Mutating a minibinder against a DUF2262 domain-containing protein

The target is a DUF2262 domain-containing protein from Actinomycetes.

Target sequence: MTTPPLPVEPPHLTDETLGVFTRGSFALSDGTLLYDSSYSLTRDLGGRTVTLQLATTDPSEAHRLLPRLRRAVTHHTDLHHRAVTALVHTLSDGPPTPDDLTEAHTDLLLDTIEATSPTDLTLHLSDSCGEHLLDGYWPAVRFDGEDGVVGVTIEA

Starting minibinder sequence: SELFEKFKAELKDPEVADISLDLLEGALAEGLPRSMQRSVKRVLKDVLFDEGGEPVPSKVSEETQERIMKVYEELKDSLQ

The two are predicted to dock like this:
């Protein structure tokens, strides 16, 4: 009787503050593993489940992204607020009303914080009520190293 | 990625598509990261529809196509 080979441990990276990041995977029909292009970790932030991502497959680059991600986690409430405000201004056909802003801040939830370089950060939001975006659309807000909003995109 | 193209090809192959779907559904049940769910959603969309949103002809059975569509719709709802 032969022992099957042990599964290959998924790539992981440990941060003392944030925890253990992994690259997810699933098998194709011939057993080949299809790996995620990011290291990720799920955390509870402010009572909601948030995904933290390091947008690289290179562990040395992933380590270089950690300081940016840690700072974003510390400031997540302010970053979320800025992201929602920027999104509403981008999607509105004129100045948004105070009611539009209040509703959006309630309904557009922080889903993912993604470090894309040592300075650049992207927040991904979700629409908890389905009223603000088309089905299957997913807003993202990009920040520079000074936490300034530099872009808004709607991912399909 | 070359491996995502291989995954796409498996979903079009009547000999392996159901196996690939079984593995994908198992992975989704165990919890795939959202970035990977987004990538999978895009692959399923490309398998199901052309650039104009019209259904793509497929060699897999109608039952398998319905499985693919169901997973795609579930991912769309989950990633909203």

All structures and binding changes here are computed predictions, not laboratory measurements.

The first variant is F4G+S20W. In the starting design, our running best, binder Phe4 rests against target Leu34, and binder Ser20 only grazes target Ser29. The variant is predicted to bind more loosely than the running best. Trp20 reaches target Phe26, but Gly4 makes no lasting contact, and the salt bridge from binder Lys6 to target Asp30 disappears. Glycine may loosen the first helix, or tryptophan may be too bulky.

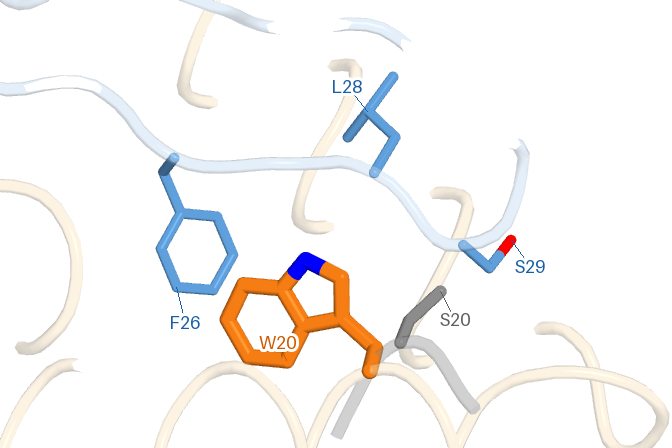
S20W beside target Phe26, Leu28 and Ser29, with the old side chain gray, the new one orange and target residues blue. Throughout, dashed lines are the polar contacts of just the one model drawn; some don't hold up in repeat predictions, and the text doesn't count them.

Next comes F7M+A27I. Binder Phe7 lies against the target's hydrophobic Phe26, Leu28 and Leu34, and binder Ala27 also meets Phe26. This variant is expected to associate less readily than the running best. Ile27 keeps its contact, but binder Met7, Leu32 and Met36 all lose Phe26. Either mutation could be disturbing the packing around that ring.

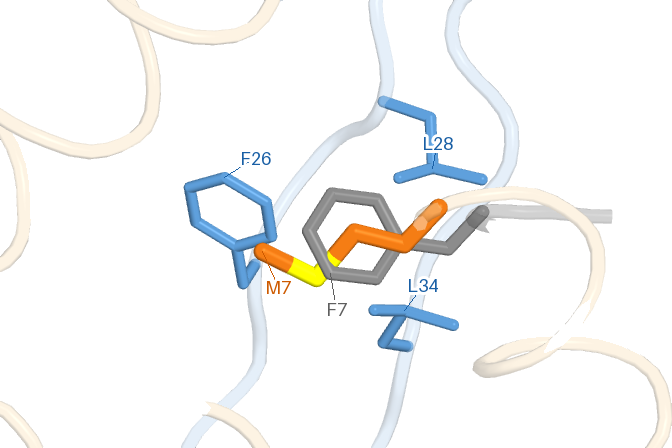
F7M with target Phe26, Leu28 and Leu34.

S20R changes only the serine at the edge of target Ser29. Introduced into this binder, it is a large predicted setback. No reliable binding arrangement emerges, so contacts cannot explain the result. Both large replacements of Ser20 appear in poorer variants, which hints at limited room.

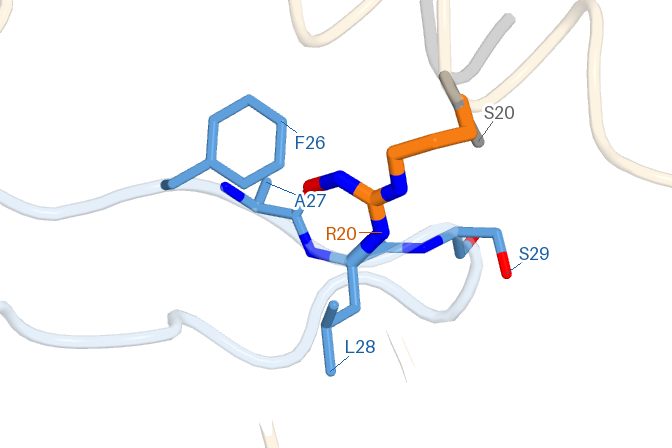
S20R near target Phe26, Ala27, Leu28 and Ser29.

In L3F+M36D, binder Leu3 starts against target Thr32 and Leu34, while binder Met36 spans target Gly24 to Phe26 and Leu34 to Asp36. The modelled association is much weaker than in the running best. The binder shifts, and although Phe3 touches more of the target, binder Asp36 retains only Leu34. A charge on a largely nonpolar patch, close to the target's own Asp36, is a plausible cause, though Phe3 may contribute.

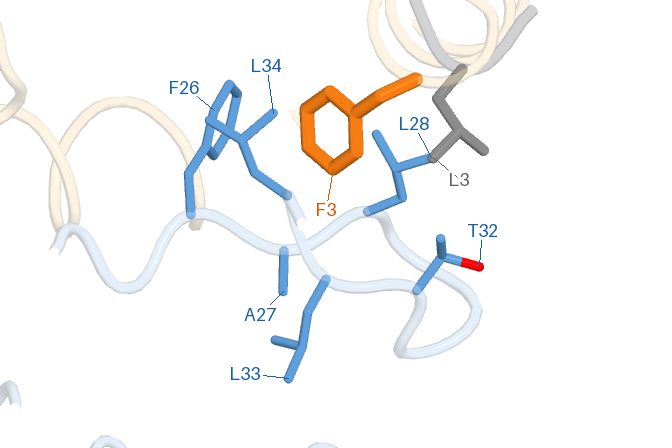
L3F, with the old binder overlaid on the new pose, near target Phe26, Leu28, Thr32 and Leu34.

S39L+K41F alters the third helix, where binder Ser39 has no persistent contact and Lys41 hydrogen-bonds to the backbone of target Gly136 and Ala156. The prediction is tighter binding, and this variant becomes the running best. Phe41 settles against target Gly136 and Trp138, Leu39 brushes target Asp36 and Ser37, and binder Arg42 picks up a hydrogen bond to the Ala156 backbone. Aromatic packing may be worth more here than lysine's hydrogen bonds, but the two mutations are not tested apart.

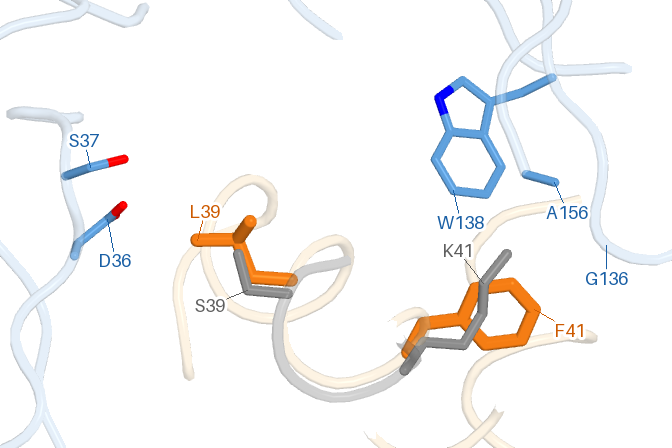
S39L+K41F with target Asp36, Ser37, Gly136, Trp138 and Ala156.

On that background comes M36V+R38E. Binder Met36 now covers target Phe26, Tyr35 and Asp36. Binder Arg38 forms a salt bridge with target Asp111, hydrogen-bonds to Thr112 and lies against His124 and Trp138. The variant is predicted to associate far less readily, and the model cannot place it with confidence. Valine has less reach than methionine, and glutamate would be expected to repel Asp111, so either could be responsible.

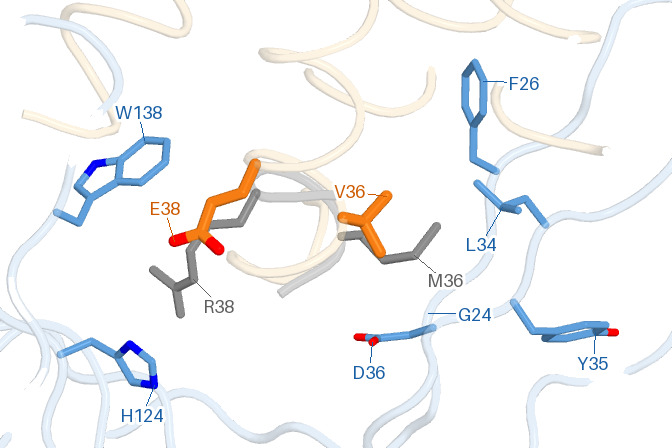
M36V+R38E among target Phe26, Tyr35, Asp36, His124 and Trp138.

F4P replaces the binder ring that rests on target Leu34. It is a roughly neutral change for predicted binding and is not carried forward. Pro4 still touches Leu34, and binder Gln80 gains a hydrogen bond to the target's Gly136 backbone. Proline is often tolerated in a helix's first turn, and a small nonpolar contact apparently suffices here.

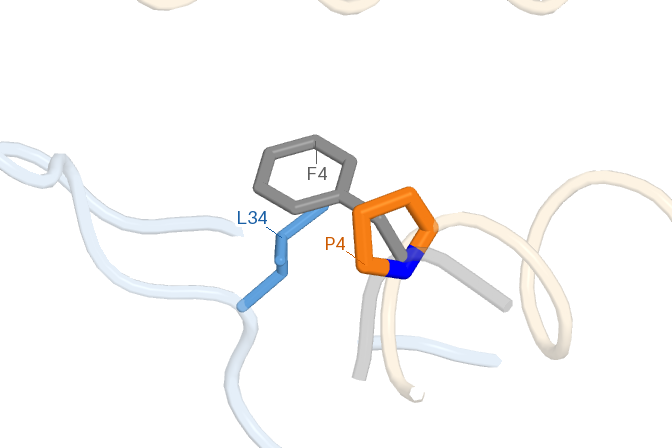
F4P next to target Leu34.

F7M now appears alone, replacing the binder ring that meets target Phe26, Leu28 and Leu34. The computed interaction is weaker than in the running best. Met7 keeps only Phe26, binder Phe4 leaves Leu34, and the Lys6 bridge to target Asp30 is lost. A flexible chain seems unable to fill this hydrophobic patch as a broad ring does.

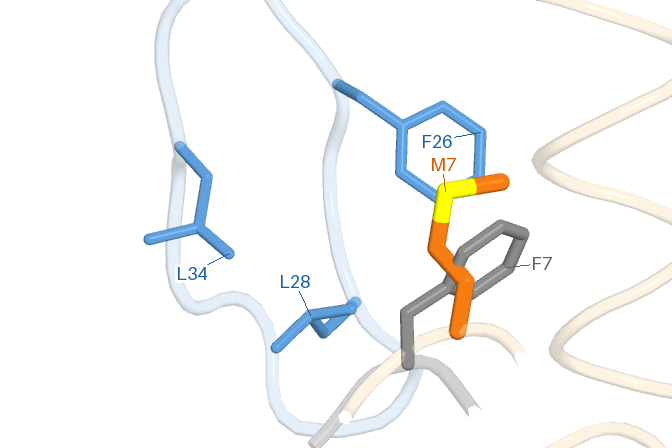
F7M alone, with target Phe26, Leu28 and Leu34.

R34E reverses the charge of binder Arg34, which touches target Thr51 and forms a salt bridge with Asp111. The binder is likely to be much looser than the running best. Glu34 puts a negative charge near Asp111, and binder Arg38 loses target Thr112 and His124. Repulsion probably replaces attraction and unsettles the nearby arginine too.

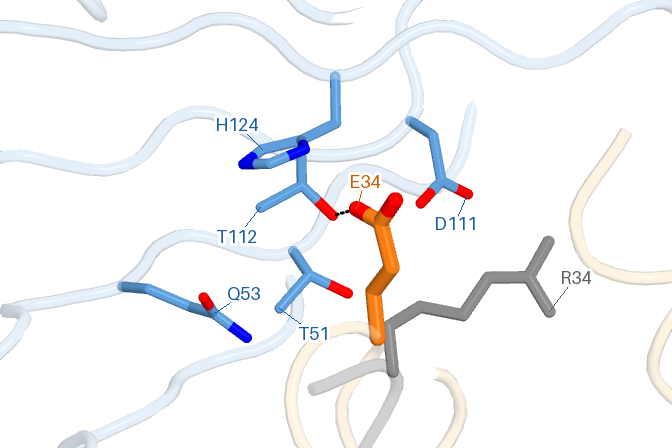
R34E with target Thr51, Asp111, Thr112 and His124.

In E10F+K45R, binder Glu10 starts out hydrogen-bonded to the side chain and backbone of target Ser29, despite the nearby negative Asp30. Binder Lys45 skims target Tyr137 and Ala156. The variant is expected to associate much less readily. Phe10 lies against target Leu28 and Asp30, Arg45 meets Ala156, and binder Ile19 loses Ser29. The lost hydrogen bonds may outweigh any relief of charge repulsion, though Arg45's share is unknown.

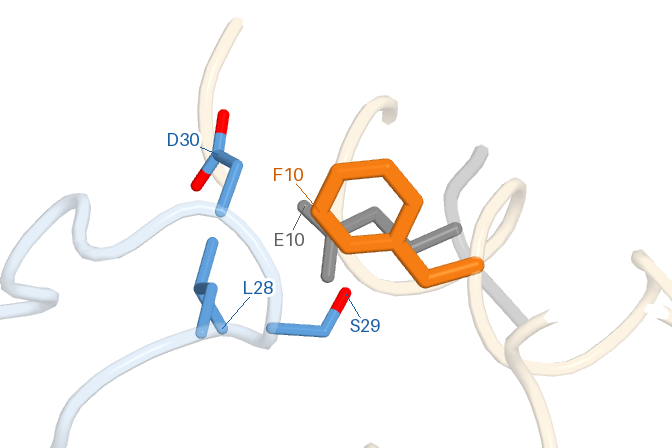
E10F beside target Leu28, Ser29 and Asp30.

P33R+R34Y changes binder Pro33, which sits against target Gly24, and Arg34, the partner of target Asp111. The pair is a large setback for predicted binding. Arg33 hydrogen-bonds to target Thr22, but Tyr34 finds no stable partner, and binder Arg38 loses its own bridge to Asp111. As with R34E, removing Arg34 seems to disrupt both arginines' interactions, although losing proline's rigidity could also matter.

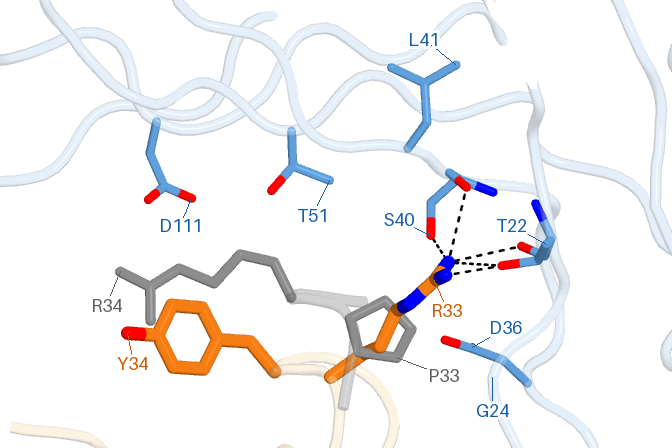
P33R+R34Y near target Thr22, Gly24, Thr51 and Asp111.

V40M lengthens a binder side chain that touches target Phe26. The modelled association is weaker than in the running best. Met40 still meets Phe26, but binder Leu32 loses that ring and binder Met36 loses target Tyr35. The longer chain probably crowds its neighbors.

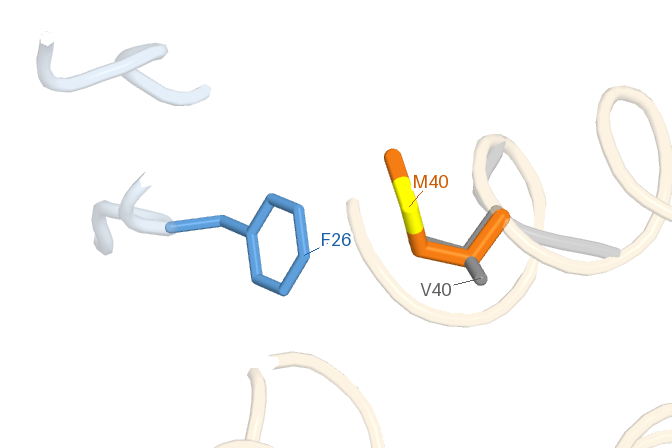
V40M against target Phe26.

R38F+R42L replaces binder Arg38, which engages target Asp111, Thr112, His124 and Trp138, and Arg42, which hydrogen-bonds to target Ala156. Binding is predicted to be far looser. Phe38 and Leu42 make only glancing contacts, and binder Phe41 comes off Trp138. Nonpolar side chains cannot supply the arginines' salt bridge or hydrogen bonds, which likely explains the decline.

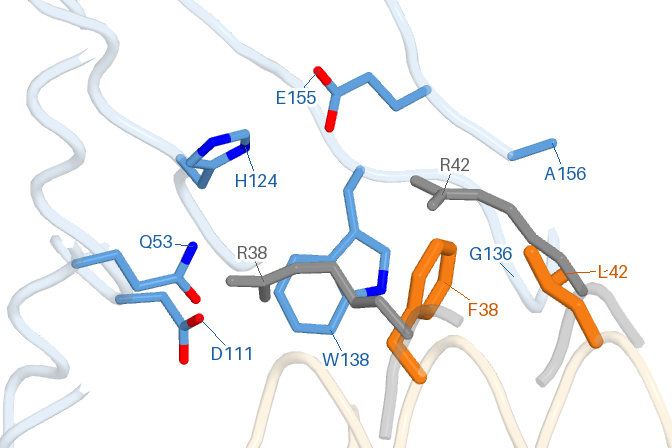
R38F+R42L with target Asp111, His124, Trp138 and Ala156.

M36F puts a ring in place of the binder methionine covering target Phe26, Tyr35 and Asp36. This variant is expected to associate more readily and becomes the running best. Phe36 keeps those partners and adds target Gly24, Ser25 and Leu34, while binder Leu3 lets go of Leu34 and Pro33 of Gly24. A broad, rigid side chain seems to suit this surface, consistent with the poor showing of the variants carrying aspartate or valine here.

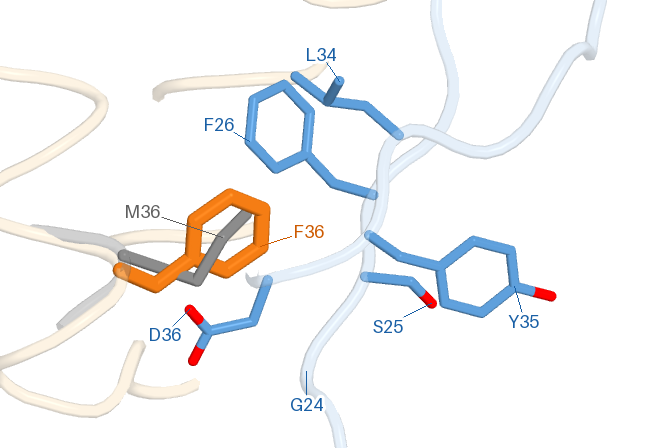
M36F against target Gly24, Ser25, Phe26, Leu34, Tyr35 and Asp36.

Building on that, F7M+K45M replaces binder Phe7, still on target Phe26, Leu28 and Leu34, and Lys45, which just reaches target Ala156. Together they are a large predicted setback. Met45 touches target Asp135, while Met7 again keeps only Phe26, and the Phe4 contact and Lys6 salt bridge are lost once more. That repeat implicates F7M, though the larger drop could reflect K45M or the changed background.

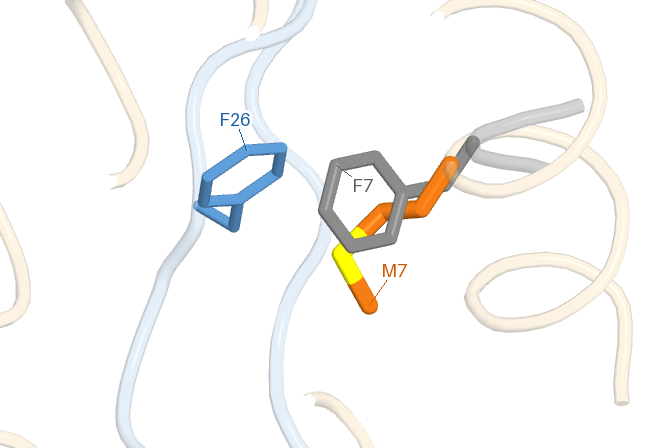
F7M beside target Phe26, with the old binder overlaid on the new pose.

R42K swaps the binder arginine that hydrogen-bonds to the target's Ala156 backbone for another positive residue. The computed interaction is about as strong as in the running best, which stays unchanged. Lys42 only brushes Ala156, suggesting that this hydrogen bond is dispensable, at least while the charge remains.

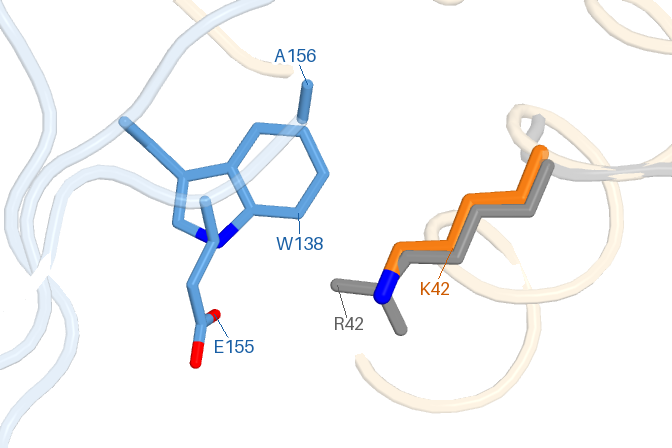
R42K near target Trp138, Glu155 and Ala156.

The best design overall carries S39L+K41F+M36F. It has a confidently modelled interface and is predicted to bind far better than the starting design.

Final sequence: SELFEKFKAELKDPEVADISLDLLEGALAEGLPRSFQRLVFRVLKDVLFDEGGEPVPSKVSEETQERIMKVYEELKDSLQ

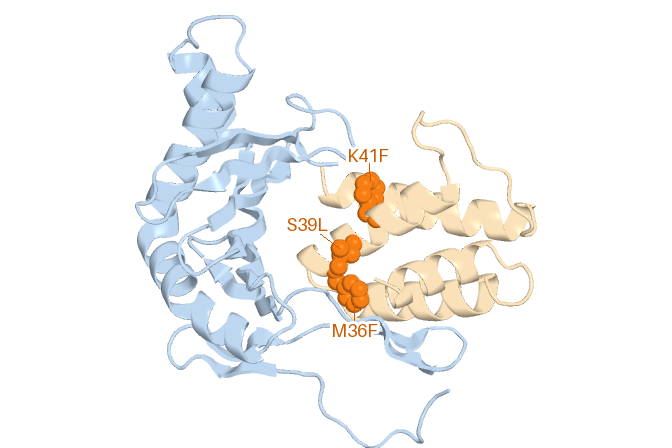
The final complex, with the target pale blue, the binder pale orange and the side chains that differ from the start as orange spheres.

The predictions favor a binder that covers the target's Phe26, Leu28 and Leu34 patch with aromatic rings at positions 7 and 36, supported by a compact Val40. They also favor arginines at binder positions 34 and 38 facing target Asp111, the clearer evidence being for 34. Evidence from paired mutations supports Phe41 against target Trp138, together with Leu39, and a hydrogen-bonding Glu10 at target Ser29. Binder position 4 tolerates proline, and position 42 accepts lysine.

The predictions argue against negative charge facing target Asp111, methionine at binder positions 7 or 40, and arginine at 20. Less certainly, they disfavor other bulky residues at 20 and small or acidic ones at 36.